The target was the CinA C-terminal domain-containing protein from Gardnerella.

Target sequence: MHSDASVVIEYCAQNRLHVAASESLTGGLLANAFVSVPGASQVFLGSAVTYDIHAKAKILGVDADFLKSHGAVNASVAKLMAIGTARLYSGSGWDYKNKSCEKDLQDSNFPVIGLSTTGVAGPGPDYDGKPAGLAYIGIFLPKSVMLSVFLDSESLNNSFNKKILHIKSIENYSNLDVCESDSGTFISCELQNSGSREEVRNSVVQKLIKLLYLLLCKDCESVA

Starting minibinder: GTVDLSLPDEEAAAQAGRVARDIIRESKTEDERAAKLMVLAKYVRKRRQLFDAVKSAYYAYLQ

Backbone model:
Amino acid sequence: MHSDASVVIEYCAQNRLHVAASESLTGGLLANAFVSVPGASQVFLGSAVTYDIHAKAKILGVDADFLKSHGAVNASVAKLMAIGTARLYSGSGWDYKNKSCEKDLQDSNFPVIGLSTTGVAGPGPDYDGKPAGLAYIGIFLPKSVMLSVFLDSESLNNSFNKKILHIKSIENYSNLDVCESDSGTFISCELQNSGSREEVRNSVVQKLIKLLYLLLCKDCESVA
Amino acid sequence: GTVDLSLPDEEAAAQAGRVARDIIRESKTEDERAAKLMVLAKYVRKRRQLFDAVKSAYYAYLQ
Repeated sequence: MHSDASVVIEYCAQNRLHVAASESLTGGLLANAFVSVPGASQVFLGSAVTYDIHAKAKILGVDADFLKSHGAVNASVAKLMAIGTARLYSGSGWDYKNKSCEKDLQDSNFPVIGLSTTGVAGPGPDYDGKPAGLAYIGIFLPKSVMLSVFLDSESLNNSFNKKILHIKSIENYSNLDVCESDSGTFISCELQNSGSREEVRNSVVQKLIKLLYLLLCKDCESVA
Repeated sequence: GTVDLSLPDEEAAAQAGRVARDIIRESKTEDERAAKLMVLAKYVRKRRQLFDAVKSAYYAYLQ
């Protein structure tokens, strides 16, 4: 939903965070949801439509042998696409962002949240027999995002782990998988979507943006 | 580390704030900055005034 994207954009702008995407089945719809928000250019860096399986390796650095052996519609590929996207868009100045002022390069490695979509839009199954509507979304959260979430916690019990447990209780996100590493936090979620090809693609976008909103906003469920 | 938890809250918070600002100034990348600030924030998390000093330093940096 576009209102969730607006809140995400505002949060990221306030925290000097950036967002980039790589899209398979959604084919640019995720990028469109962000660019539709006024002010998105402060935050959203772009999207790479890595529709062909080889493009995931060539552009995003997803391991080619893994793609050959397991295909592209799985949790591992979603996570690898997400971090590959964050790496692709990282940087400042001519590395990325702004031609006109190289003197602002003090943040030459500014944080980029990487997003990914991969799945079977339909109407029929893919050539591996995976059913229409099966999709995986990926989110890579750099360490600065984790720091912001930690600092926004008002008590020891309002940790990121508590937020994850809450999100997992939501029907769409019961298959949420979170892996922390030295690089940051890798998140994937298996989604089951129904409807036409266009309904599946739109549903994946909506569910990814909602998940990102839930991960970033400190008061998503707060009634206090 | 450079924050003495045996000190009274006001003095320890001043130390925590200074250490946070030093980490911010000296870190070369956002990943390094975030990692070091996370270690500091976890170290002082049970003392509210110290935790708030670290948080304030980071938010000032973000502006």

All structures and binding changes came from a model's predictions of each variant's interface, not from measurements.

## Variant 1: Y61L

Giving the binder Y61L brought a large predicted loss of binding against the starting design, the first reference. Y61, in helix 3, had hydrogen-bonded through its backbone to target R16, and the variant had no reliable placement. Leucine retains that backbone, so the bond alone did not explain the loss.

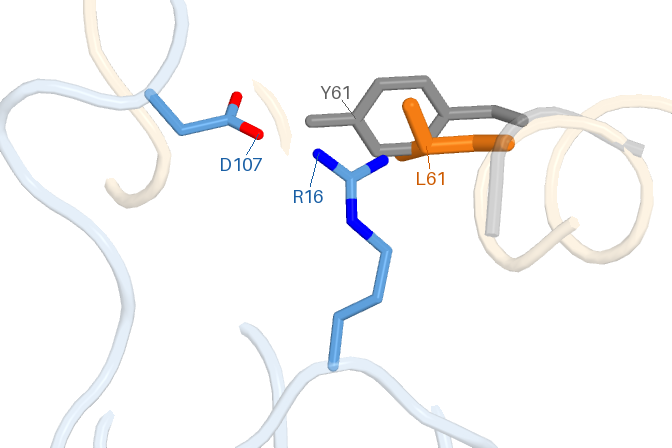
Y61L overlaid on the reference pose, with the old side chain gray, the new one orange, and target R16 and D107 blue. Each close-up shows one of several predicted models, with close polar atoms joined by dashes; a bond that most other predictions lack is treated as absent in the text.

## Variant 2: A35Y/L62D

A35Y/L62D made predicted binding much worse. In helix 2, A35 had only grazed target K143, while L62 in helix 3 had rested against target N15 and R16. No convincing complex formed, perhaps because of added bulk at 35 or lost nonpolar packing at 62.

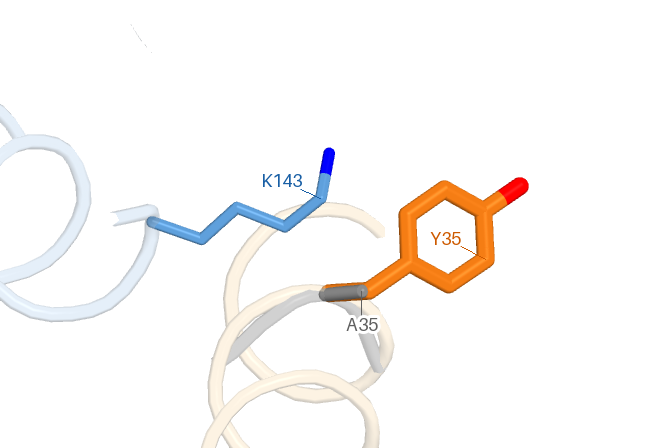
A35Y overlaid on the reference pose beside target K143.

## Variant 3: A34W/Y61Q

All told, A34W/Y61Q was predicted to bind far more weakly. A34 in helix 2 had nestled against target K143, S144 and L147, and Y61's backbone had bonded to target R16. The variant's placement was uncertain. Tryptophan may have overfilled an alanine-sized space, though Y61Q could also have been responsible.

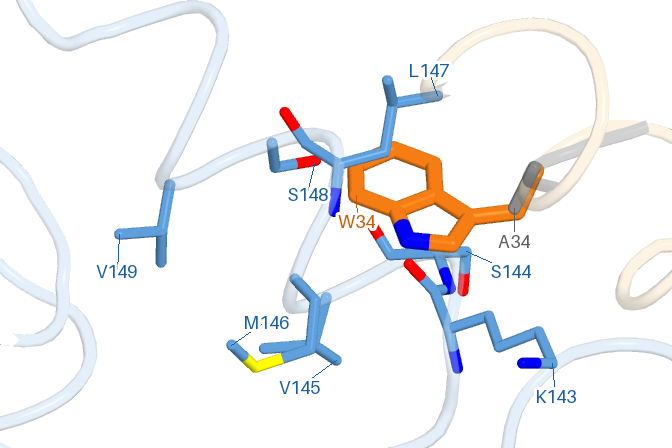
A34W overlaid on the reference pose among target residues K143 to V149.

## Variant 4: K46E

With K46E, the binder appeared to bind more tightly in the model, and it became the reference. K46, in a binder loop, had brushed target L156, whereas glutamate made no lasting target contact. The contacts did not explain the gain, although reversing the charge may have helped at longer range.

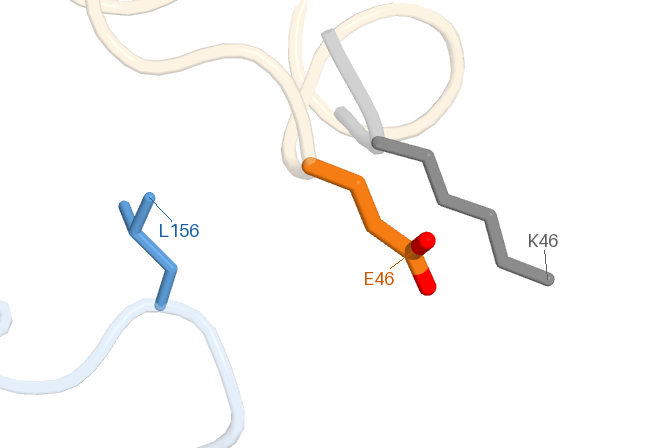
K46E near target L156.

## Variant 5: E30H/A35D

E30H/A35D looked like an improvement in predicted binding, and both helix 2 substitutions joined K46E in the reference. H30 kept glutamate's packing against target N109 and P111 and added a hydrogen bond to the N109 backbone. D35 turned a glancing contact with target K143 into packing and a salt bridge, while binder A34 lost its packing against target S144.

Histidine can donate a hydrogen bond where charged glutamate cannot, and aspartate complements lysine's positive charge. Either or both could have supplied the gain.

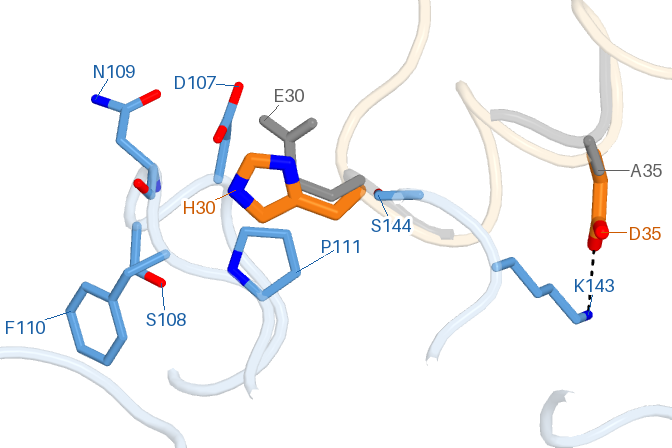
E30H/A35D with target N109, P111, K143 and their neighbours.

## Variant 6: R33G

Introducing R33G resulted in a large loss of predicted binding. R33 in helix 2 had formed a salt bridge with target D107, and the variant found no dependable pose. Glycine removed the positive partner and may also have loosened the helix.

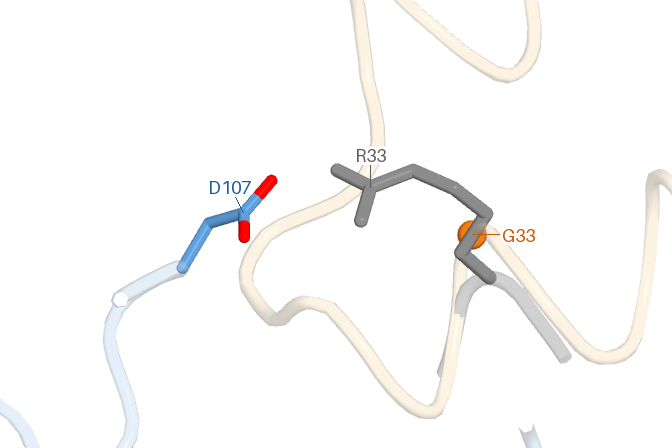
R33G overlaid on the reference pose beside target D107.

## Variant 7: R48F

R48F made the binder much worse in the prediction. R48 in helix 3 had lain against target L156. Although phenylalanine might seem suited to a leucine neighbour, no credible complex emerged. Arginine's flexibility or charge may have mattered, but this contact did not establish why.

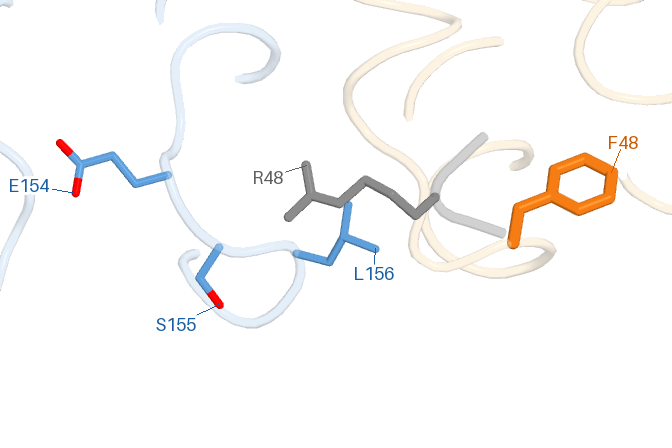
R48F overlaid on the reference pose near target E154, S155 and L156.

## Variant 8: Y61K

Overall, the Y61K variant was computed to bind far more weakly. In this reference, Y61 only skimmed target R16 and D107, yet lysine left the binder without a clear placement. Together with Y61L, this suggested a role for tyrosine beyond its visible contacts, possibly in supporting the binder's fold.

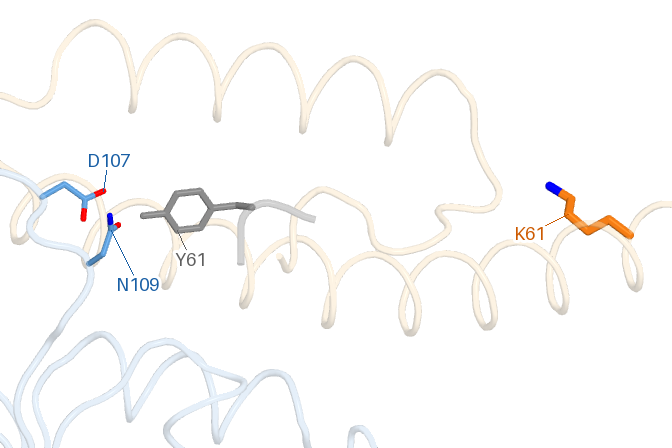
Y61K overlaid on the reference pose near target D107 and N109.

## Variant 9: M38V/L62E

With M38V/L62E, modelled binding appeared much weaker. M38 in helix 2 had packed against target M146, L147 and F150. L62 had contacted target N15 and R16, also bonding to R16 through its backbone. The pose became unreliable, perhaps because valine could not reach across the hydrophobic patch or glutamate could not replace leucine's packing.

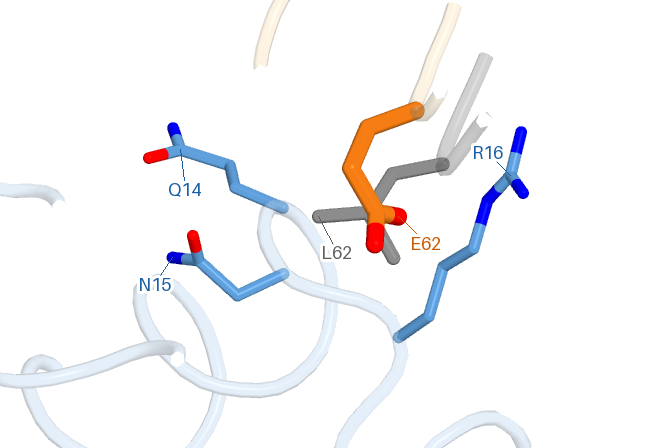
L62E beside target Q14, N15 and R16.

## Variant 10: D35R/M38I

D35R/M38I looked like a large step backward in the prediction, with no trustworthy pose. Arginine put a positive charge where D35 had paired with target K143, probably causing repulsion. Branched isoleucine may also have fitted target M146, L147 and F150 less well than flexible methionine. Their effects could not be separated.

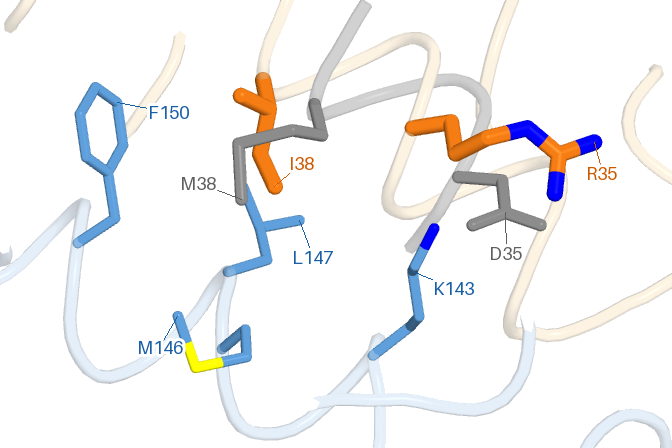
D35R/M38I with target K143, M146, L147 and F150.

## Variant 11: A34L/R45L

Taking on A34L/R45L cost the binder much of its predicted binding. A34 had sat against target K143 and L147, while R45, further along helix 2, had lightly touched target F150 and L156. The variant could not be placed reliably. Crowding at 34 would also fit the A34W result, but neither enlargement was tested alone.

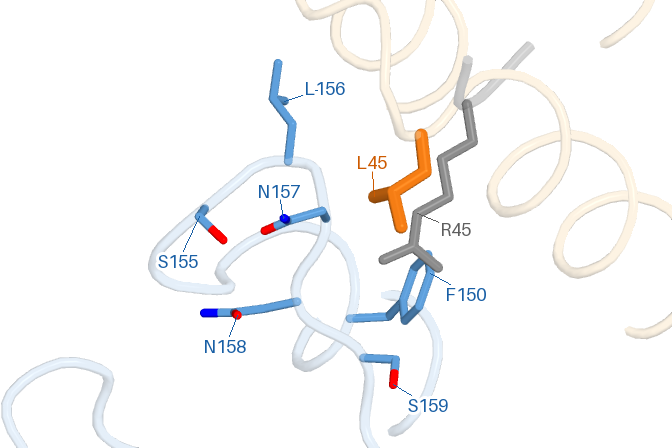
R45L near target F150 and residues S155 to S159.

## Variant 12: Y59K

Y59K made the binder bind better in the model and was carried into the reference. Y59 in helix 3 had hydrogen-bonded to target D152. Lysine instead formed a salt bridge with D152 and a hydrogen bond to target N15, so its flexible, positively charged side chain probably suited this polar site better.

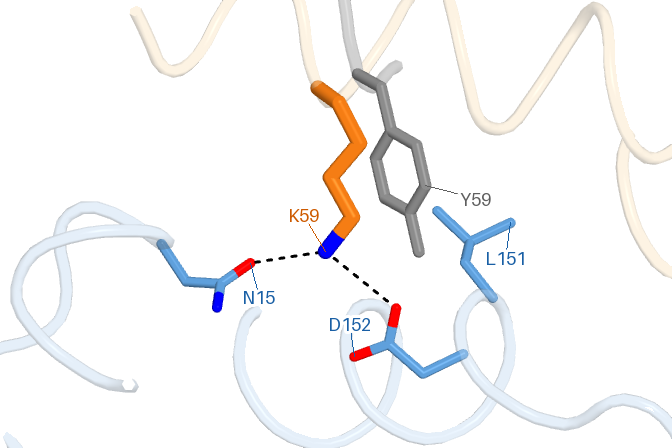
Y59K with target N15, L151 and D152.

## Variant 13: Y58V/L62T

Taken together, Y58V/L62T gave far weaker predicted binding and no settled pose. In helix 3, Y58 had covered target L147 and L151, and L62 had leaned on target N15 and R16. Both replacements were smaller and branched near the backbone, so either could have reduced packing or destabilized the helix.

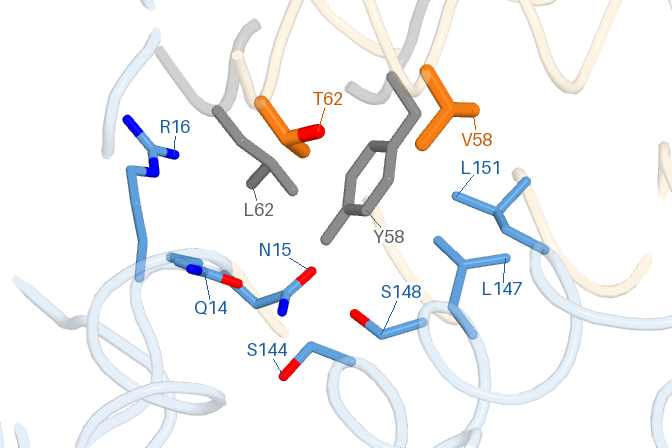
Y58V/L62T with target N15, R16, L147, L151 and their neighbours.

## Variant 14: H30Y/Y61D

With H30Y/Y61D, the modelled binder appeared to hold much less tightly, and its position was uncertain. H30 had bonded to the target's N109 backbone and packed against N109, F110 and P111, while Y61 had grazed target R16 and D107. Tyrosine may have fitted that loop poorly, but the earlier single substitutions suggested that losing Y61 could have sufficed.

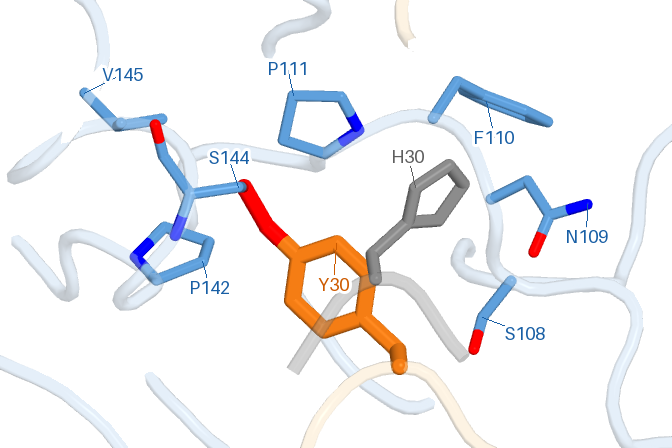
H30Y beside target N109, F110, P111 and their neighbours.

## Variant 15: D31A/Y61K

D31A/Y61K looked like a major setback for predicted binding. D31 in helix 2 had rested against target K143, and the variant yielded no convincing complex. Alanine removed a negative charge near that lysine, but Y61K had already been damaging alone, leaving D31's importance unresolved.

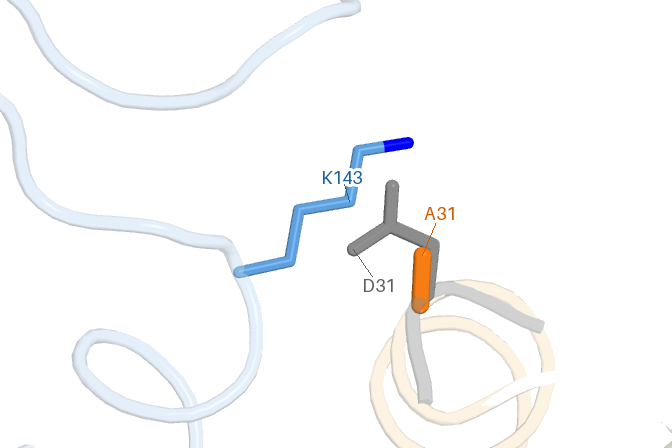
D31A overlaid on the reference pose beside target K143.

## Variant 16: H30T/K55M

Introducing H30T/K55M led to a steep predicted loss of binding and an unreliable pose. Threonine may have been too short to reproduce H30's contacts with target N109, F110 and P111. K55 in helix 3 had packed against target L151, hydrogen-bonded to its backbone and formed a salt bridge with target D152. Methionine could plausibly preserve only the packing, though neither substitution was isolated.

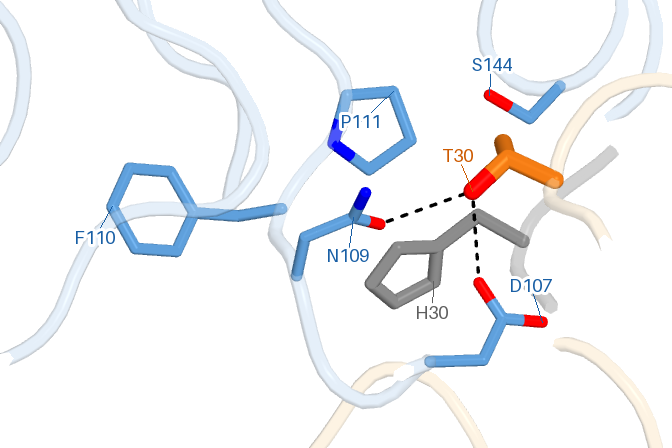
H30T with target D107, N109, F110, P111 and S144.

## Variant 17: D35F/F51W

D35F/F51W made computed binding much worse, leaving no clear placement. Phenylalanine could not maintain D35's salt bridge with target K143. F51 in helix 3 had packed against target F150 and L151, where tryptophan may have been too bulky. Either change could have caused the loss.

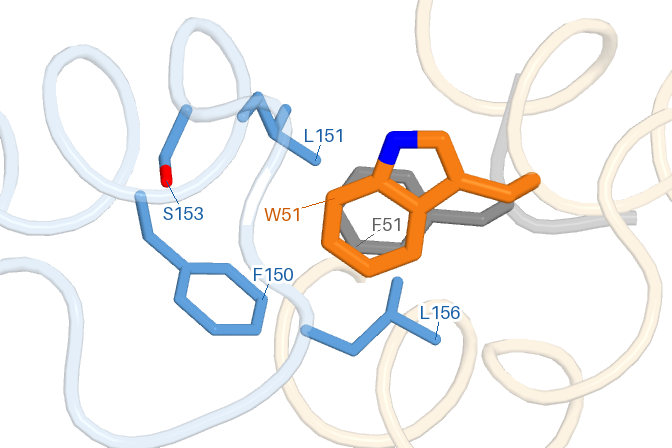
F51W with target F150, L151, S153 and L156.

## Variant 18: R45V

All told, R45V was predicted to bind about as well as the reference, and it was not kept. Arginine had brushed target F150 and L156, whereas valine packed against L156. This suggested that arginine was dispensable here and that the new nonpolar contact offered little net benefit.

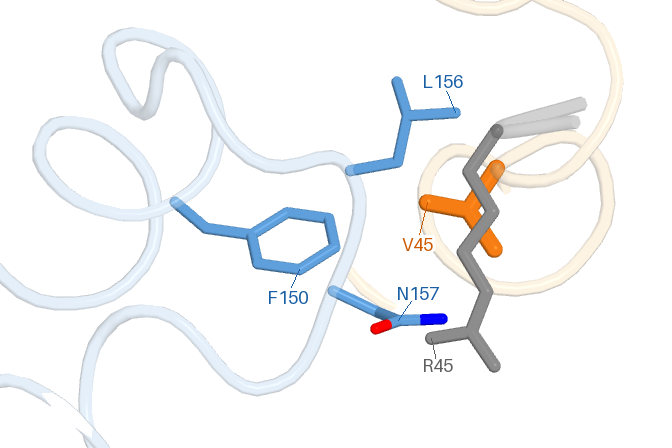
R45V near target F150, L156 and N157.

## The resulting design

The best design carried E30H/D35 in helix 2, from E30H/A35D, together with K46E and Y59K. It was predicted to bind far better than the start, with a confidently modelled interface.

Final sequence: GTVDLSLPDEEAAAQAGRVARDIIRESKTHDERADKLMVLAKYVRERRQLFDAVKSAYKAYLQ

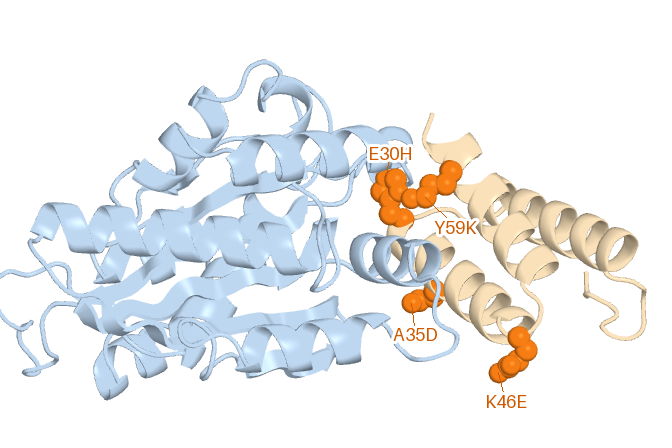
The final complex, with the target pale blue, the binder pale orange and the substituted side chains as orange spheres.

The predictions favored a hydrophobic centre on binder helices 2 and 3. A34, L37, M38, A41, F51, Y58 and probably the nonpolar stem of K42 covered target M146, L147, F150 and L151. A small residue at 34, flexible methionine at 38 and the existing aromatics at 51 and 58 seemed safest, as did L62 against target N15 and R16, although these positions were changed only in pairs.

Around that centre, the predictions favored complementary polar side chains: H30 at the target's N109 backbone, positive R33 at target D107, negative D35 at target K143, and K55 and K59 at target D152. They also preferred glutamate to lysine at binder position 46 and tolerated valine at 45. They argued against R33G, R48F and replacing Y61, whose light contacts understated its apparent importance, and more tentatively against bulk at 34, branching at 38 and polar residues at 62.